Biochemist: The target is the antitoxin VbhA domain-containing protein from Nocardiopsis alba: MNGQTGSHRTFAELQADMEQAIRDGRITDNVVGHLVRELKTGKIRARKLRDWAKETGLFERVRAEHTGTSAADGTVDDER

The starting binder is an antibody Fv: VH: EVKLVESGGGLVQPGGSLRLACATSGFTFSDYDMSWVRQPPGKALEWLGFIFSKRYGGTTEYSASVKGRFTISRDNSQSSLYLQMNTLRAEDSATYYCAREDKSPSGALAYWGQGTLVTVSA VL: DIVMTQSPSSLAVSAGEKVTMNCKSSQSLYDSELKVNLLAWYQQKPGQSPKLLIYWASIRHSGVPDRFTGSGSGTDFALTISSVQAEDLAVYYCKQNFQRITFGGGTKLEIK

Co-folded model of the target and the binder:
Amino acid sequence: MNGQTGSHRTFAELQADMEQAIRDGRITDNVVGHLVRELKTGKIRARKLRDWAKETGLFERVRAEHTGTSAADGTVDDER
Amino acid sequence: EVKLVESGGGLVQPGGSLRLACATSGFTFSDYDMSWVRQPPGKALEWLGFIFSKRYGGTTEYSASVKGRFTISRDNSQSSLYLQMNTLRAEDSATYYCAREDKSPSGALAYWGQGTLVTVSA
Amino acid sequence: DIVMTQSPSSLAVSAGEKVTMNCKSSQSLYDSELKVNLLAWYQQKPGQSPKLLIYWASIRHSGVPDRFTGSGSGTDFALTISSVQAEDLAVYYCKQNFQRITFGGGTKLEIK
């Protein structure tokens, strides 16, 4: 299923788009406003994506994939 | 009690600039997304943009009508929201409101200031 | 951006009458993760700032009287006032926050 800008993407499609954006270096941190801009979605869905990425360690996993090792923590901007 | 007070409105010439402020009290300002909304006299409400809370990175989004001309910023240490308006046009004449977004998933604008009037005329 | 269209632009009724005003969006406002429609209604009385009435299409904000009912889903929404009172004189706005924020053009309610 091709991703599209706007309201018609499912949450799963947004999750996949986010993962690809991290791989492509288009998203470098877990900041809601950056997710809104880069994924072209609303703030409520972006908040859920941010929480999901934090809970699953998405940034750490993608970075470990690039280096071939488990990611050391501390590179994701996840301020409370 | 949550309080929002806009200031900085007035008479300005076309092409000019103006900076509006929204002083807040009664809540932890840095925790909240904030919006600017305007209303020309006798006309509909128009959302201009919002700025995310500190937790969400403090970035901004704008309506197409003001993107590139208006800039929203915040000073969390002073609990204040700002709107810098450049290249003003007659159609920018309006009452300008600041509004606080609810923390809940609703995202509703539950708190509004009383507004400040901007008049753009030669 | 999502376009919000309200109808009618104005109406006048006698106190005690039931009114319904409509709001249509150019795209669905349904969020499948939250299972709600991201649509709110605001009341603006003459000379006052807007006040939140309804969020998620149908949930009354704290302190809003029972006579105000929000309904609809997807792209078609309505605000109903079951027995209009003199203090309900206002312009009513719908607003979406599915993607950015857009207000409708408003419906002006007058009391005869």

What does the site look like?

Structural biologist: It is largely helical and basic, with target Arg37, Lys43, Arg45, Arg47, Lys48 and Arg50 among the hydrophobic Phe11, Val32 and Ile44. VH meets it with acidic and aromatic side chains, while VL lies against target Phe11, Ile44 and Lys48. Numbering is sequential along each chain. All structures and binding effects here are computed predictions, not laboratory measurements.

Biochemist: Is VH Asp33Ser better, worse or the same as the starting sequence?

Structural biologist: Worse, by prediction. VH Asp33, in CDR-H1, forms salt bridges with target Lys43 and Arg47. The variant has no reliable pose, but serine lacks the charge to pair with them, which probably explains the loss.

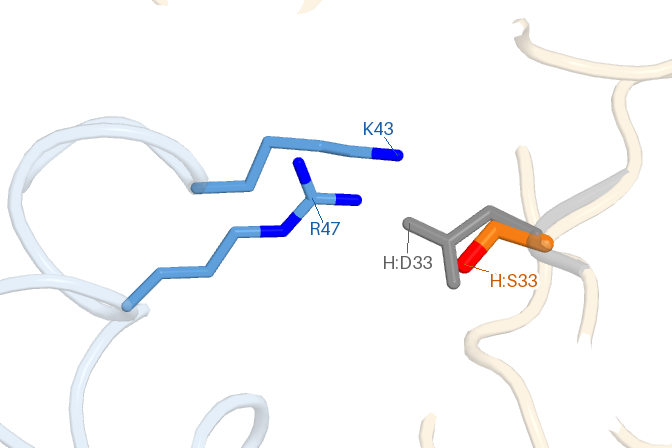
VH Asp33Ser is overlaid on the parent pose near target Lys43 and Arg47, with the old side chain gray, the new one orange and target residues blue. Each close-up shows one of several predicted models, with close polar atoms joined by dashes; the discussion ignores those that don't recur across predictions.

Biochemist: Is binding enhanced by VH Asp33Ser + VH Lys103Arg?

Structural biologist: No, predicted binding is diminished, and the pose is uncertain. VH Lys103, in CDR-H3, has no stable target contact. Exchanging it for another positive residue apparently cannot make up for the missing aspartate.

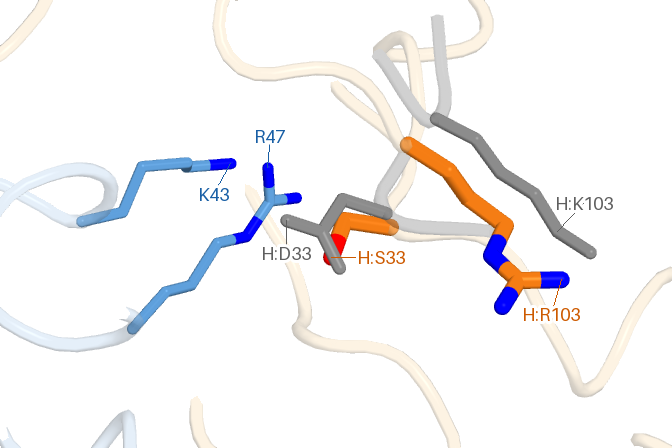
VH Asp33Ser + VH Lys103Arg is overlaid on the parent pose beside target Lys43 and Arg47.

Biochemist: Does VH Ser106Tyr + VL Leu34Ile bind more or less avidly?

Structural biologist: Less avidly, in the model. VH Ser106 only grazes target Ile44, and VL Leu34, in CDR-L1, grazes Ile44 and Lys48. Extra bulk or altered branching might fit poorly, but without a dependable pose the contacts cannot explain the result.

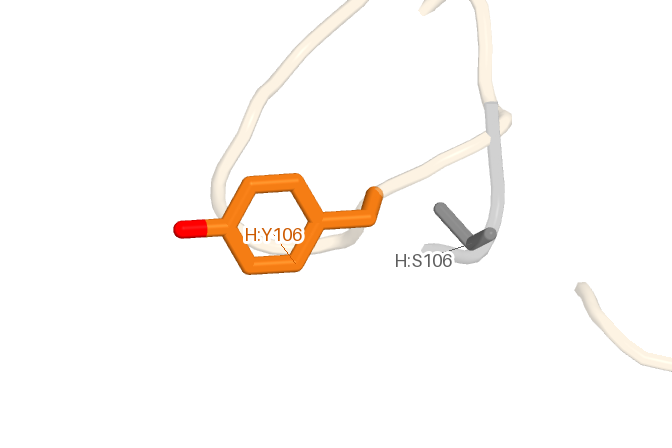
VH Ser106Tyr is overlaid on the parent pose, with no target residue near enough to draw.

Biochemist: Would VL Leu38Phe + VL Gln99Thr disrupt binding?

Structural biologist: Yes, modelled binding weakens. VL Leu38, in CDR-L1, rests against target Ile44, while VL Gln99, in CDR-L3, skims the target's Lys40 to Gly42 loop. Threonine may be too short for that loop, but the variant cannot be placed reliably and either mutation could be responsible.

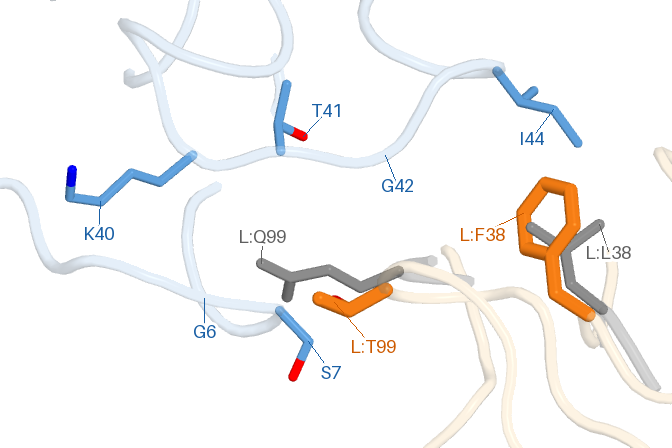
VL Leu38Phe + VL Gln99Thr is overlaid on the parent pose near target Lys40, Thr41, Gly42 and Ile44.

Biochemist: How does VL Glu33Asp + VL Leu38Tyr compare?

Structural biologist: It is predicted to be better, and becomes the parent sequence for what follows. VL Glu33 lies against target Phe11 and Lys48; the shorter aspartate stays on Phe11 and hydrogen-bonds to its backbone. VL Tyr38 keeps the contact with target Ile44. Elsewhere, VL Ser28 gains a backbone hydrogen bond with target His8, and VH Glu101 stops packing against target Lys43. The new hydrogen bonds may help, but neither mutation can take sole credit.

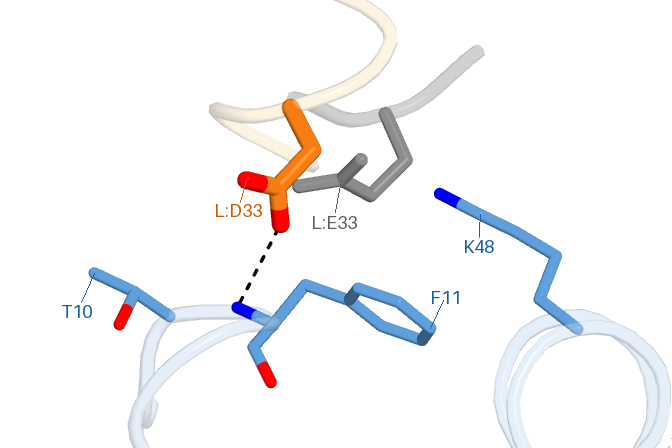
VL Glu33Asp is shown with target Thr10, Phe11 and Lys48.

Biochemist: Does VH Phe52Gly + VL Asp33Val enhance binding?

Structural biologist: No, predicted binding is greatly diminished, with no trustworthy pose. Glycine removes the CDR-H2 ring that covers target Val32, Gly33 and Lys43, and valine's side chain cannot hydrogen-bond to the target Phe11 backbone. Both losses plausibly matter.

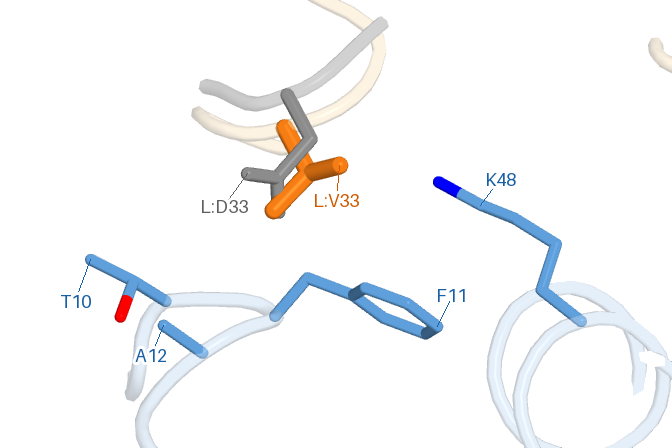
VL Asp33Val is overlaid on the parent pose near target Thr10, Phe11, Ala12 and Lys48.

Biochemist: Does VH Pro105Asp bind more or less avidly?

Structural biologist: About equally, by prediction, so the parent sequence stays. The CDR-H3 proline brushes target Ile44 and Arg47, whereas aspartate forms a salt bridge with Arg47. The cost of stripping water from those charges may cancel the gain.

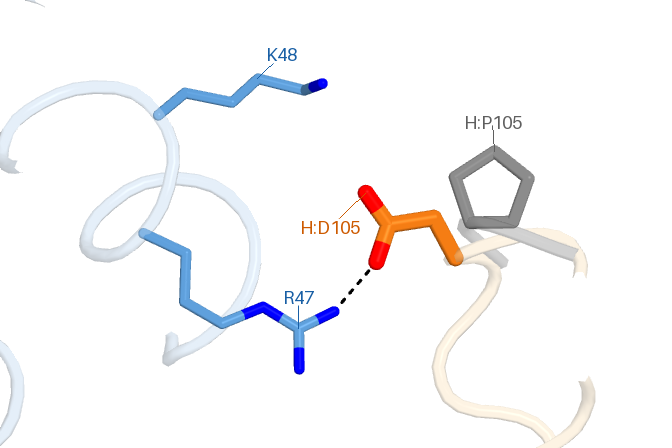
VH Pro105Asp is shown with target Arg47 and Lys48.

Biochemist: Would VL Ser28Thr + VL Phe98Ser disrupt binding?

Structural biologist: Yes, it is expected to weaken. VL position 28 trades its backbone hydrogen bond with target His8 for packing, and the VL Phe98 ring against His8 disappears. New backbone hydrogen bonds, from VL Ser98 to target Gly42 and VL Tyr30 to target His8, apparently do not compensate.

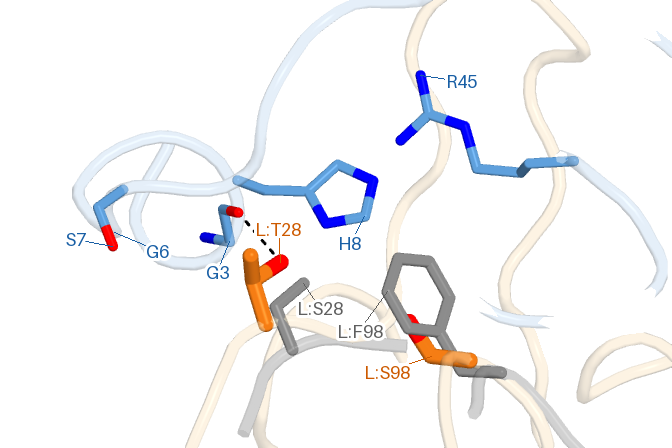
VL Ser28Thr + VL Phe98Ser is shown with target Ser7, His8 and Arg45.

Biochemist: Is VL Asp31Lys + VL Gln99Asp better, worse or the same?

Structural biologist: Far worse in the prediction, with no settled pose. VL Asp31 sits at the edge of target Arg45, where lysine could be repelled. VL Gln99 leans on target Thr41 in this parent, a contact the shorter, charged aspartate may lose. Their effects cannot be separated.

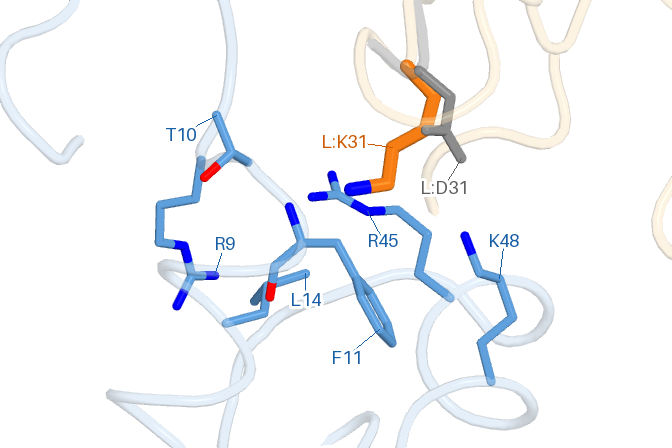
VL Asp31Lys is overlaid on the parent pose near target Arg9, Phe11, Arg45 and Lys48.

Biochemist: Is binding enhanced by VH Phe52Thr + VL Asn97Ile?

Structural biologist: No, computed binding falls sharply, and the antibody docks differently. VH Thr52 meets target Ile44 instead of the Val32 patch. VL Asn97 only skirts target Ile44, while its replacement makes a backbone hydrogen bond with target Arg45. Losing the aromatic ring may unseat the original pose, though the VL mutation could contribute.

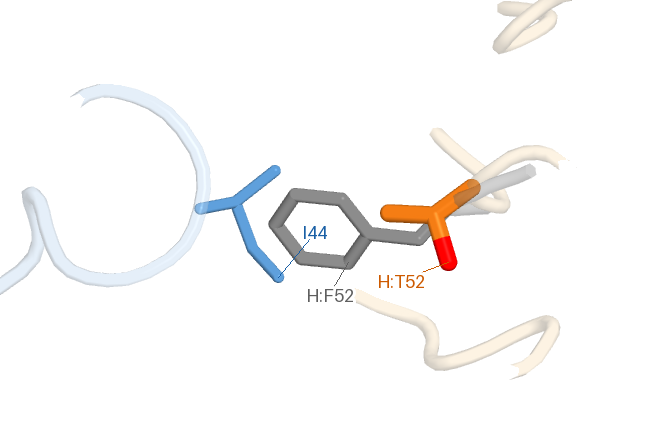
VH Phe52Thr is shown with target Ile44, with the parent overlaid on the variant's pose.

Biochemist: Does VH Arg55Lys + VH Pro105Asp bind more or less avidly?

Structural biologist: More avidly, in the model, and both mutations carry forward. VH Arg55, in CDR-H2, pairs with target Asp51 but sits near the like-charged target Arg50. Lysine gives up that salt bridge and lightly contacts target Arg50, Asp78 and Glu79. VH Asp105 now pairs with target Lys48 as well as Arg47. Since Pro105Asp alone makes little difference, the gain seems to need Lys55, by itself or in combination.

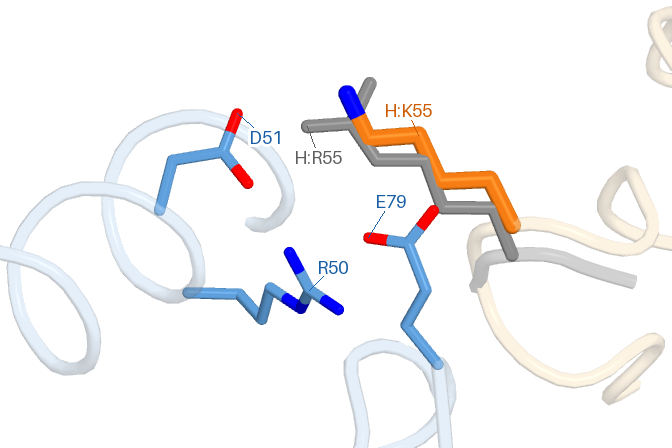
VH Arg55Lys is shown with target Arg50, Asp51 and Glu79.

Biochemist: Would VL Gln99Met disrupt binding?

Structural biologist: No, it enhances predicted binding and joins the parent sequence. Glutamine only skims the target's Lys40 to Gly42 loop, whereas methionine settles against Lys40 and Thr41. Its flexible, nonpolar side chain probably suits the lysine's hydrocarbon stem and the threonine's methyl group.

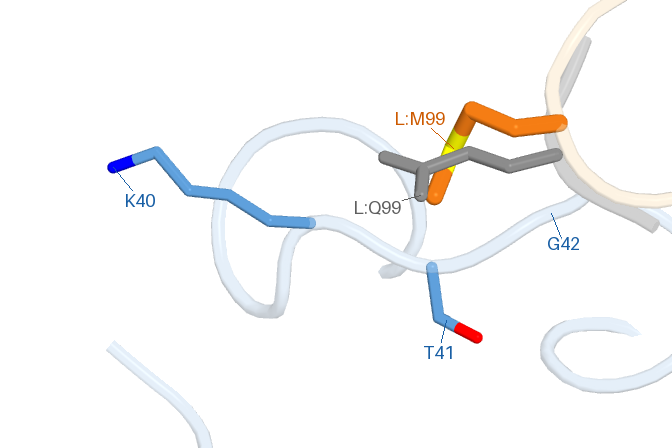
VL Gln99Met is shown with target Lys40, Thr41 and Gly42.

Biochemist: How does VH Phe52Glu + VL Met99Asn compare with that parent?

Structural biologist: It is predicted to be far worse. VH Glu52 still touches target Val32 and gains a salt bridge with Arg47, but loses the packing against Gly33 and Lys43. VL Asn99 contacts target Gly42 instead of Lys40 and Thr41, and VH Tyr56 loses its hydrogen bonds to target Val32 and Asp51. Complementary charge seems a poor substitute for that fit.

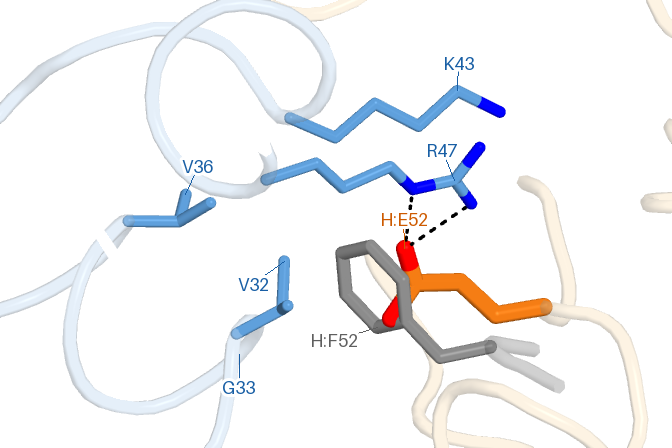
VH Phe52Glu is shown with target Val32, Gly33, Val36, Lys43 and Arg47.

Biochemist: Is binding enhanced by VL Asp33Ile?

Structural biologist: No, modelled binding is diminished. In this parent, VL Asp33 lies against target Thr10 and Phe11, hydrogen-bonds to the Phe11 backbone and pairs with Arg45. Isoleucine touches Phe11 and Arg45 without those polar interactions, which suggests the carboxylate matters more than hydrophobic contact here.

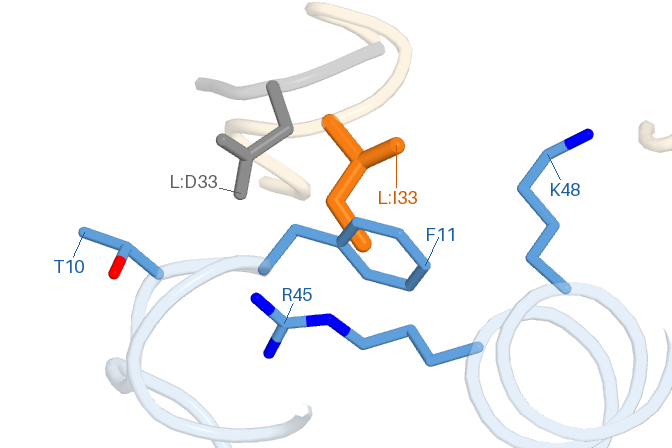
VL Asp33Ile is shown with target Thr10, Phe11, Arg45 and Lys48.

Biochemist: Does VH Asp33Thr + VL Leu34Asp bind more or less avidly?

Structural biologist: Far less avidly, by prediction. VL Asp34 keeps leucine's contact with target Lys48 and adds a salt bridge. However, VH Thr33 loses the salt bridges to target Lys43 and Arg47, and nearby rings rearrange, with VH Phe50 leaving target Lys43 and VH Phe52 shifting from target Val32 to Val36. Given the Asp33Ser result, the missing VH carboxylate is the likelier cause.

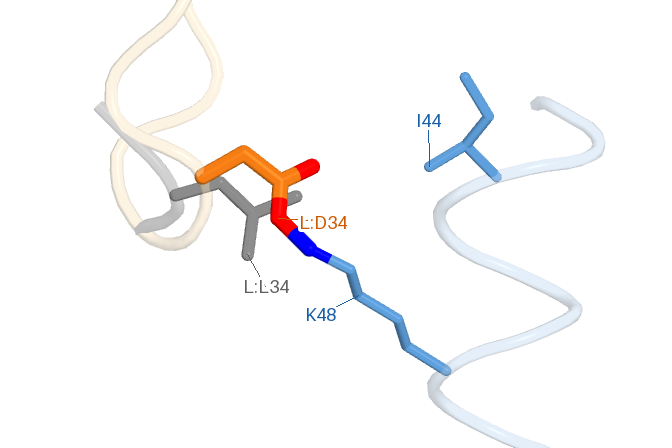
VL Leu34Asp is shown with target Ile44 and Lys48.

Biochemist: Which design is best overall?

Structural biologist: It carries VH Arg55Lys + VH Pro105Asp + VL Glu33Asp + VL Leu38Tyr + VL Gln99Met. It is predicted to bind far better than the start, with moderate confidence in the interface. Its sequence is: VH: EVKLVESGGGLVQPGGSLRLACATSGFTFSDYDMSWVRQPPGKALEWLGFIFSKKYGGTTEYSASVKGRFTISRDNSQSSLYLQMNTLRAEDSATYYCAREDKSDSGALAYWGQGTLVTVSA VL: DIVMTQSPSSLAVSAGEKVTMNCKSSQSLYDSDLKVNYLAWYQQKPGQSPKLLIYWASIRHSGVPDRFTGSGSGTDFALTISSVQAEDLAVYYCKQNFMRITFGGGTKLEIK

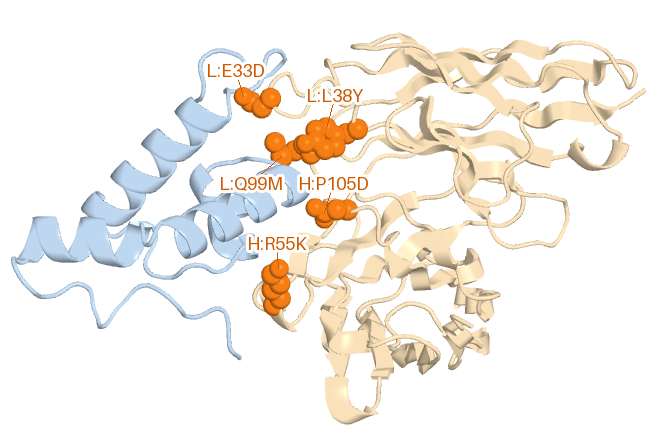
The final complex is shown with the target pale blue, the binder pale orange and the mutated side chains as orange spheres.

Biochemist: What does this target want from a binder?

Structural biologist: The predictions favor well-placed acids facing its basic surface. VH Asp33 and Glu101 meet target Lys43 and Arg47, VH Glu61 meets target Arg37, and VH Asp105, favored alongside VH Lys55, meets target Arg47 and Lys48. VL Asp31 and Asp33 pair with target Arg45, with Asp33 also bonding to the target Phe11 backbone.

They also favor aromatic or nonpolar packing: VH Phe52 and Tyr56 around target Val32, VL Tyr38 on target Ile44, VL Phe98 on target His8, and VL Met99 on target Lys40 and Thr41. Single mutations most directly support VH Asp33, VL Asp33 and VL Met99.

The predictions disfavor removing either of those aspartates, and every variant replacing VH Phe52 fares far worse, although each carries a second mutation. Even on this positive surface, they argue against trading established contacts for an extra salt bridge.